User: The target is a PEP-CTERM/exosortase system-associated acyltransferase from Alteromonadaceae: MNAMRAFNGAVSSTLNKLPTQLSKVLPKRLSLEQSISDFFFSRYELVIANEESEKQESYKTRHKVYCEEMNFEQTNATALEKDKFDDRAINCYIKHLPTGECAGTIRLVLPTNAGLSLPLEEKCKDAFEDGTLLPSNLAPQSVCEISRLAIPREFRVRQMRSKILPSEKLEKAKKRSTTSFNLEHFPYLSIALYLMATSVCQHLNVEHAYVLMEPKLARRMKAFGIHFEPVGEAIEFNGKRMPYRLSLSVLLEEIAKPLKGFHMKIHNRLQNALQAMDTPQVPTVQYTPQPLRVAHAA

The starting design is an 82-residue minibinder: SEEIRREYLDIFDELAEAVLPDYPELRRRMRRRFEQEQRRYDEEDADDDEETDEDDASARLFNAVLLERYYNEMKEALLERL

A model of the two together, with the target as the first chain:
């Protein structure tokens, strides 16, 4: 321990002797986790929807995105997008502090005494590689489905391909080299929503989260150490979709280091909401568990 | 996107010269690996015919994570040589 402290002290002393020009470039830009967290929490608040008024924020946001923007579902007079699985769901959303608006929402559907099936089992049961990977072959308390990720158009990442005058482009490039890595273009809302879902899964001891999602999104998330393992073939459902499984224990181990720190801050912020959350009642019905396939090769 | 790769490679070069001014061969070797990882990321995205705002944002986050990792390696390499 004393040798390790002496070593760390020598590191700090040497780096403090770096040229002044370097100190203008290095310090805050290269603490990526802190930069992400500071940017996010100065603008956003996390909500696990427990009260009906909070759930309504999720349903309104889903209607805006799924019904109005994407035409995945039909619009309706109440301007709420809901389905039968919402009776067994936990909704998480992000509130934009300056406007009070919902900036994004995500849903977790659980097996409960009210029903064991998950949404993707209705959409793509025959697409699963084999029956051993079906959610119904696992302990009900160990599985959920993540669905209904919705971020309104005005909160989506801005295009970097927007027209920028040459002089403005040069000045912006200089600013980037002296500030936090263009956080305006960081996809923090979708990542934060998945990390909120991760915290809910940790609280509920859910090990297996299933997702019906675009393969393009799964590839993007892989770059951040978030590995969605394919469990079946692609289907056509609002575009190309594929069933994936997210292992919570693997996620917590492999997620990129800056995002692991960001998740720790999300998790800590959610502690009171997690403790106050109405936990859906997990079934006591008998099931025959099957061994999980080892899906690591290729 | 080549534009995003170039942007972060320029930042890499500034950091590498600042942290490892006396070790040009080490800087060059680290630079090649950094660039190789940038290209691998872009090649994994190559089957996508259309770039979106979300594609650019993901690429920027990947490059930021990669850059931070290499900066830490530069600092460790300096310490080994002191």
């Amino acid at each position: 321990m004393n040798a390790m402290r002496a070593f760390n002290g020598a590191v700090s002393s040497t780096l403090n002797k770096l040229p002044t020009q370097l100190s203008k470039v290095l310090p805050k830009r290269l603490s990526l986790e802190q930069s992400i967290s500071d940017f996010f929490f100065s603008r956003y608040e996390l909500v696990i929807a427990n009260e009906e008024s909070e759930k309504q924020e999720s349903y309104k946001t889903r209607h805006k995105v799924y019904c109005e923007e994407m035409n995945f579902e039909q619009t309706n007079a109440t301007a709420l997008e809901k389905d039968k699985f919402d009776d067994r769901a936990i909704n998480c959303y992000i509130k934009h502090l300056p406007t009070g608006e919902c900036a994004g929402t995500i849903r977790l559907v659980l097996p409960t005494n009210a029903g064991l099936s998950l949404p993707l089992e209705e959409k793509c049961k025959d697409a699963f590689e084999d029956g051993t990977l079906l959610p119904s072959n696992l302990a009900p308390q160990s599985v959920c489905e993540i669905s209904r990720l919705a971020i309104p158009r005005e909160f989506r990442v801005r295009q970097m391909r927007s027209k920028i005058l040459p002089s403005e482009k040069l000045e912006k490039a200089k600013k980037r080299s002296t500030t936090s890595f263009n956080l305006e273009h960081f996809p923090y809302l979708s990542i934060a929503l998945y990390l909120m879902a991760t915290s809910v899964c940790q609280h509920l001891n859910v090990e297996h989260a299933y997702v019906l999602m675009e393969p393009k999104l799964a590839r993007r998330m892989k770059a951040f150490g978030i590995h969605f393992e394919p469990v079946g073939e692609a289907i056509e459902f609002n575009g190309k979709r594929m069933p994936y499984r997210l292992s919570l224990s693997v996620l917590l181990e492999e997620i990129a280091k800056p995002l692991k720190g960001f998740h720790m801050k999300i998790h800590n912020r959610l502690q009171n909401a997690l403790q106050a959350m109405d936990t859906p009642q997990v079934p006591t019905v008998q099931y025959t568990p099957q061994p999980l396939r080892v899906a690591h090769a290729a | 996107s080549e534009e995003i790769r170039r942007e972060y490679l320029d930042i890499f070069d500034e950091l590498a010269e600042a942290v490892l001014p006396d070790y040009p061969e080490l800087r060059r070797r680290m630079r090649r690996r950094f660039e190789q990882e940038q290209r691998r990321y872009d090649e994994e995205d190559a089957d996508d015919d259309e770039e979106t705002d979300e594609d650019d944002a993901s690429a920027r986050l990947f490059n930021a994570v990669l850059l931070e990792r290499y900066y830490n390696e530069m600092k460790e390499a300096l310490l080994e040589r002191l």

How does it sit on the target?

Expert: Mostly through helix 3. There, the binder's Leu61 lies against target Phe186, Pro187 and Phe224, while its Asp55 forms salt bridges with target Lys216 and Arg220. Every structure and binding effect discussed here is computed, not measured.

User: In the first trial, does Ala64 to Gln weaken or strengthen the binder's grip?

Expert: It weakens the predicted grip. Ala64, on helix 3, nestles against target Leu32 and Phe181, whereas the variant has no reliable pose. A longer, polar side chain probably fits poorly against these hydrophobic neighbours.

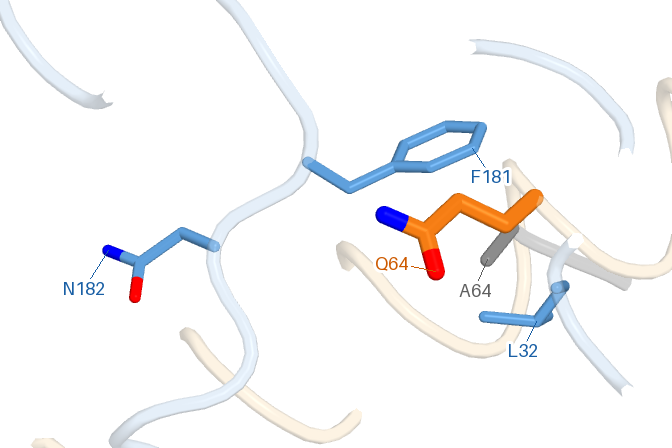
Ala64 to Gln, with the old side chain gray, the new one orange and target Leu32, Phe181 and Asn182 blue. In every panel, a dashed line is a polar contact in that particular model; only those that persist from model to model count as bonds in the text.

User: How does Asp53 to Gln with Leu61 to Met compare with the best design so far?

Expert: It is predicted to fall far short of the starting design. On helix 3, Asp53 meets target Val157 and Arg158, and Leu61 covers the patch around target Phe186. The variant cannot be placed with confidence. Losing a charge near arginine or a branched hydrophobic side chain could matter, but neither edit is tested alone.

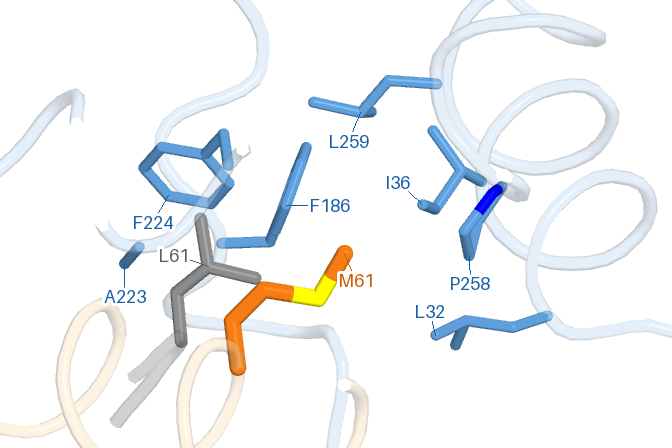
Leu61 to Met, shown with target Leu32, Phe186, Ala223 and Phe224.

User: Would Glu7 to Leu with Glu68 to Leu make a stronger or weaker candidate?

Expert: Far weaker, by prediction. Glu7, on helix 1, only grazes target Asn182, but Glu68, on helix 3, rests on target Leu32 and hydrogen-bonds to its backbone. No dependable pose emerges afterwards. A leucine side chain cannot make that bond, a plausible cause, though either edit may contribute.

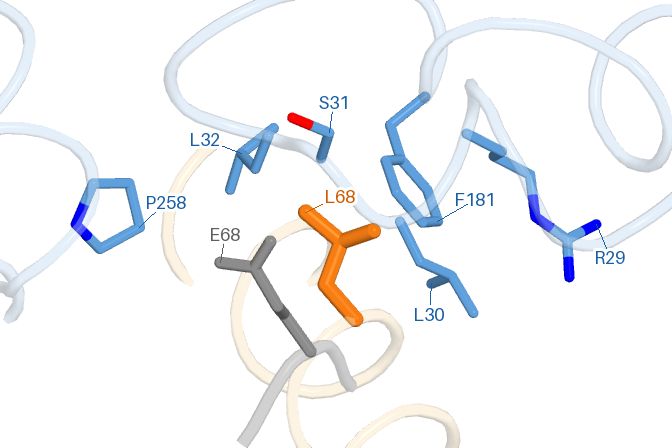
Glu68 to Leu, overlaid on the earlier pose near target Arg29, Ser31 and Leu32.

User: Is Ile11 to Leu likely to hurt the interaction?

Expert: Yes, it is expected to hurt. Ile11, on helix 1, has no lasting target contact, and the variant's placement is uncertain, so the contacts do not explain the loss.

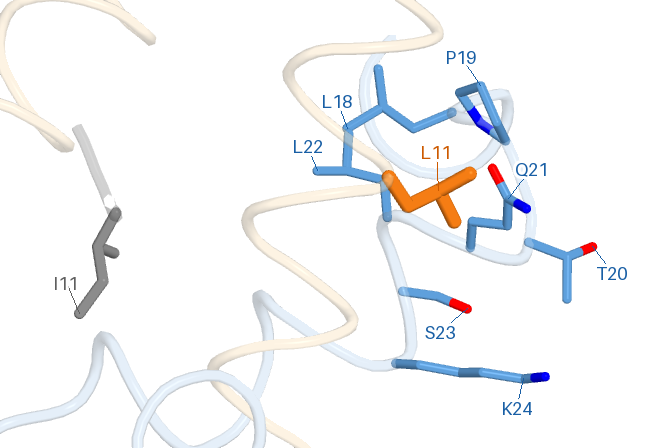
Ile11 to Leu, overlaid on the earlier pose with target Leu18, Pro19 and Leu22.

User: Where does Asp56 to Val with Leu79 to Phe stand against the best design so far?

Expert: Behind it in predicted binding, so the starting design stays. Both sit on helix 3, where Asp56 brushes target Arg161 and Leu79 makes no consistent contact. The variant has no trustworthy pose, leaving the cause and each edit's share unclear.

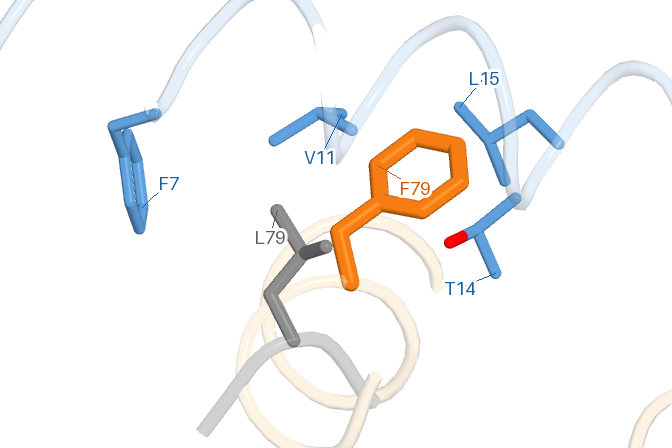
Leu79 to Phe, overlaid on the earlier pose with target Phe7, Val11, Thr14 and Leu15.

User: Does Asp53 to Glu with Glu68 to Asp loosen or tighten the grip?

Expert: It greatly loosens the modelled grip. Asp53 starts beside target Val157 and Arg158, and Glu68 bonds to the backbone of target Leu32, but the variant's contacts cannot be established. Both edits preserve charge, which suggests that side-chain length matters at one or both positions.

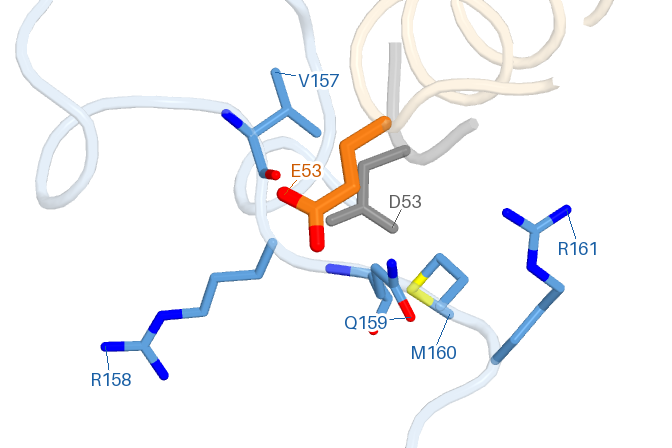
Asp53 to Glu, overlaid on the earlier pose near target Val157, Arg158 and Arg161.

User: Evaluate Asp45 to Met against the best design so far.

Expert: It is predicted to outperform it by a wide margin, and is carried forward. Asp45, on helix 2, has no stable target contact, whereas methionine lies along target Arg219 and Arg220. Its flexible, nonpolar chain probably suits the hydrocarbon stems of those arginines. The pose also shifts, bringing binder Arg60 and Ala64 against target Phe186.

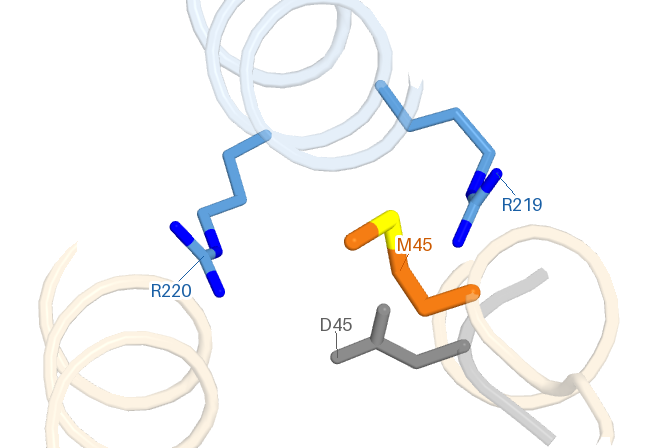
Asp45 to Met, beside target Arg219 and Arg220.

User: Would adding Ser58 to Trp give a stronger or weaker candidate?

Expert: Neither; predicted binding is about equal, so serine stays. On helix 3, Ser58 touches target Arg220, while tryptophan also reaches target Pro187, Ile191, Leu217, Met221 and Phe224. The binder shifts, and its Phe62 and Val65 meet target Phe224. The contacts do not explain why this broader packing brings no gain.

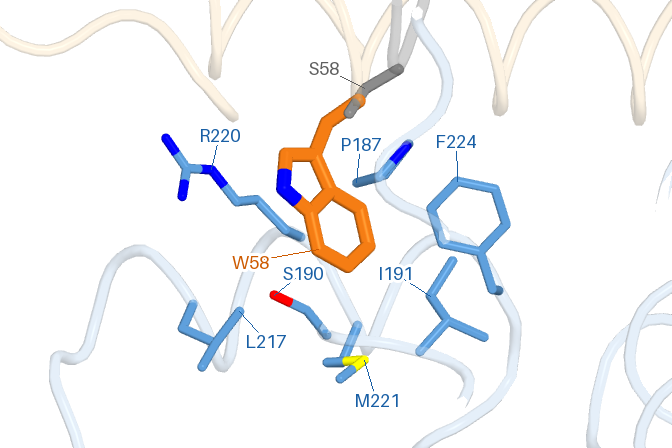
Ser58 to Trp, with the old binder overlaid on the new pose, among target Pro187, Ile191, Arg220 and Phe224.

User: Is Asp55 to Gly with Leu67 to Pro likely to harm binding?

Expert: Yes, the predicted harm is large. Asp55 pairs with target Lys216 and Arg220, while Leu67 has no persistent contact in the best design so far. The variant finds no convincing pose. Glycine removes the charge, and both glycine and proline could destabilize helix 3, so neither edit can be singled out.

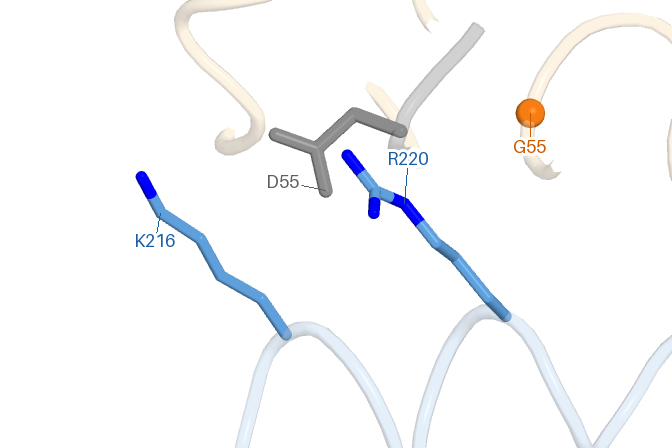
Asp55 to Gly, beside target Lys216 and Arg220.

User: Where does Ile11 to Gln with Asp56 to Lys rank against the best design so far?

Expert: Ahead in predicted binding, and both edits are kept. Ile11 has no regular target partner, while Gln11 skims target Arg29 and Ser180. Lys56 settles against target Gln159, which Asp56 only grazes. Binder Glu7 gains a hydrogen bond to target Asn182, though binder Tyr71 leaves target Leu30. Long polar side chains may suit these loops, but the credit belongs to the pair.

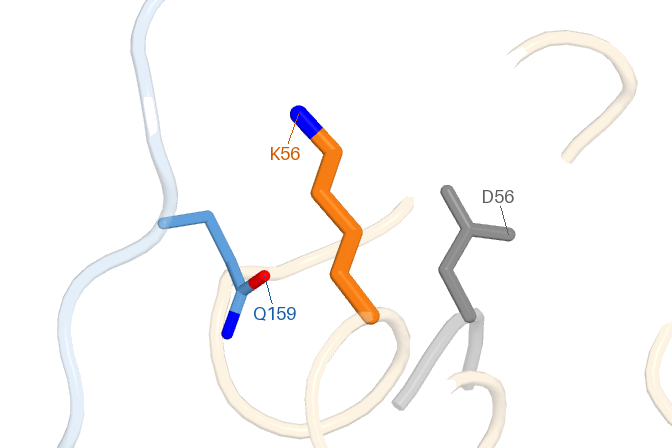
Asp56 to Lys, beside target Gln159.

User: Does Lys75 to Val weaken or strengthen the hold?

Expert: It weakens the computed hold and is dropped. Lys75, on helix 3, now lies against target Leu26, whereas valine meets target Leu18. Farther away, binder Asp53, Lys56 and Arg60 all lose interactions with target Gln159. The short, branched side chain may subtly alter how the helix sits.

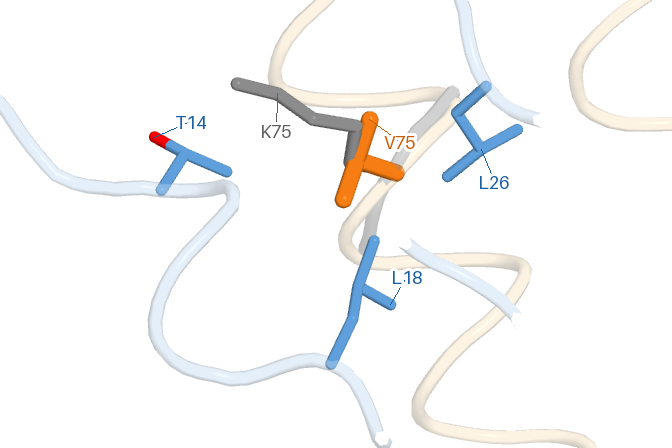
Lys75 to Val, with target Thr14, Leu18 and Leu26.

User: How does Phe62 to Leu perform against the best design so far?

Expert: It roughly matches it in predicted binding, and phenylalanine stays. Phe62, on helix 3, lightly touches target Ala223 and Phe224. Leucine rests on that alanine, while binder Asp53 and Leu82 lose contact with target Gln159 and Leu18, respectively. The aromatic ring seems dispensable here.

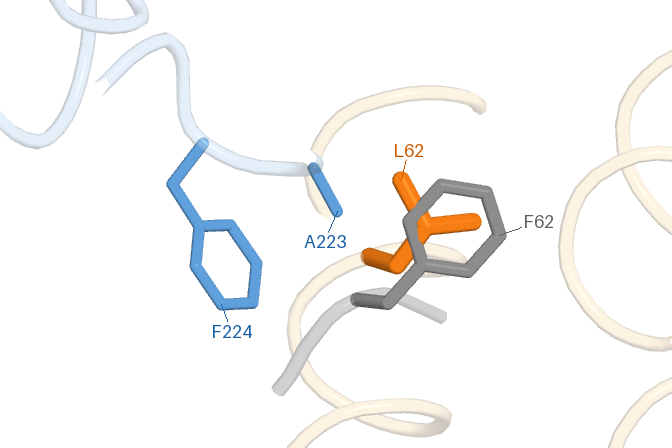
Phe62 to Leu, beside target Ala223 and Phe224.

User: With Gln11 and Lys56 present, would Ser58 to Trp make a stronger or weaker candidate?

Expert: Stronger, the prediction suggests, and the edit is kept. Serine touches target Arg220 and Phe224, and tryptophan adds target Pro187, Ile191, Leu217 and Met221. Binder Glu54 gains a salt bridge to target Arg220, and binder Leu15 and Phe62 gain packing, though binder Asp47 and Thr52 lose polar contacts. The ring plausibly fills a hydrophobic pocket. Yet it reaches the same residues in the earlier trial without benefit, so its value apparently depends on the surrounding design.

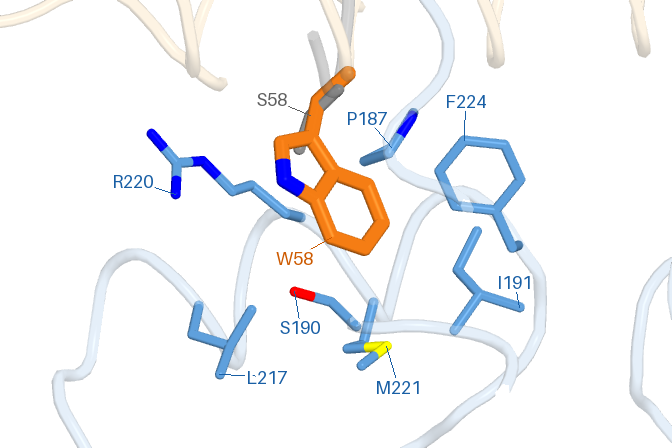
Ser58 to Trp, among target Pro187, Ile191, Leu217, Arg220, Met221 and Phe224.

User: Is Arg60 to Tyr likely to hurt the interaction?

Expert: No, predicted binding stays about the same, and arginine is retained. Arg60, on helix 3, hydrogen-bonds to target Gln159 and leans on target His185 and Phe186. Tyrosine loses that bond but touches all three plus target Asn182, which gains a hydrogen bond from binder Tyr8. These changes may cancel out.

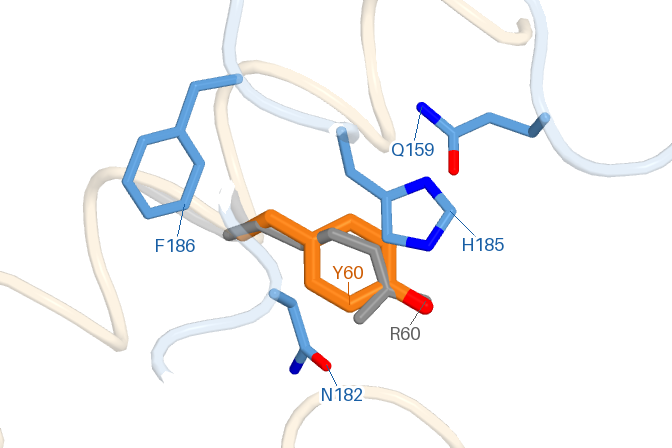
Arg60 to Tyr, with target Gln159, Asn182, His185 and Phe186.

User: Which design is best overall?

Expert: The one carrying Ile11 to Gln, Asp45 to Met, Asp56 to Lys and Ser58 to Trp: SEEIRREYLDQFDELAEAVLPDYPELRRRMRRRFEQEQRRYDEEMADDDEETDEDKAWARLFNAVLLERYYNEMKEALLERL

Its interface is confidently modelled, and its predicted binding is far better than the starting design's.

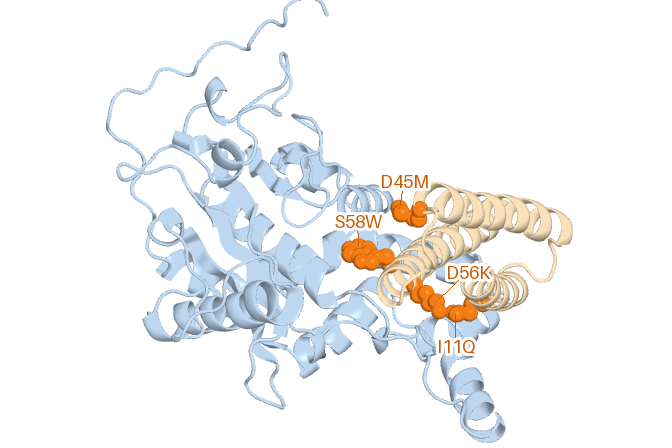
The final complex, with the target pale blue, the binder pale orange and side chains that differ from the start as orange spheres.

User: What does this target want from a binder?

Expert: The predictions favor a helix with a hydrophobic centre and polar edges. Binder Trp58 and Leu61 cover target Pro187, Ile191 and Phe224, although tryptophan helps only in the design with Gln11 and Lys56. On helix 2, a flexible, nonpolar Met45 against target Arg219 and Arg220 gives the largest predicted gain. Small Ala64 and long Lys75 are preferred to the replacements tried, while binder position 60 accepts arginine or tyrosine, and 62 phenylalanine or leucine.

Around that centre, the favored design keeps its acids: Asp53 at target Arg161, Glu54 and Asp55 at target Arg220, and Glu68 at the backbone of target Leu32. The predictions argue against glutamine at binder position 64, valine at 75 and leucine at 11. They also caution against replacing binder Asp53, Asp55, Leu61 or Glu68, or putting glycine or proline into helix 3, though that evidence comes only from paired edits.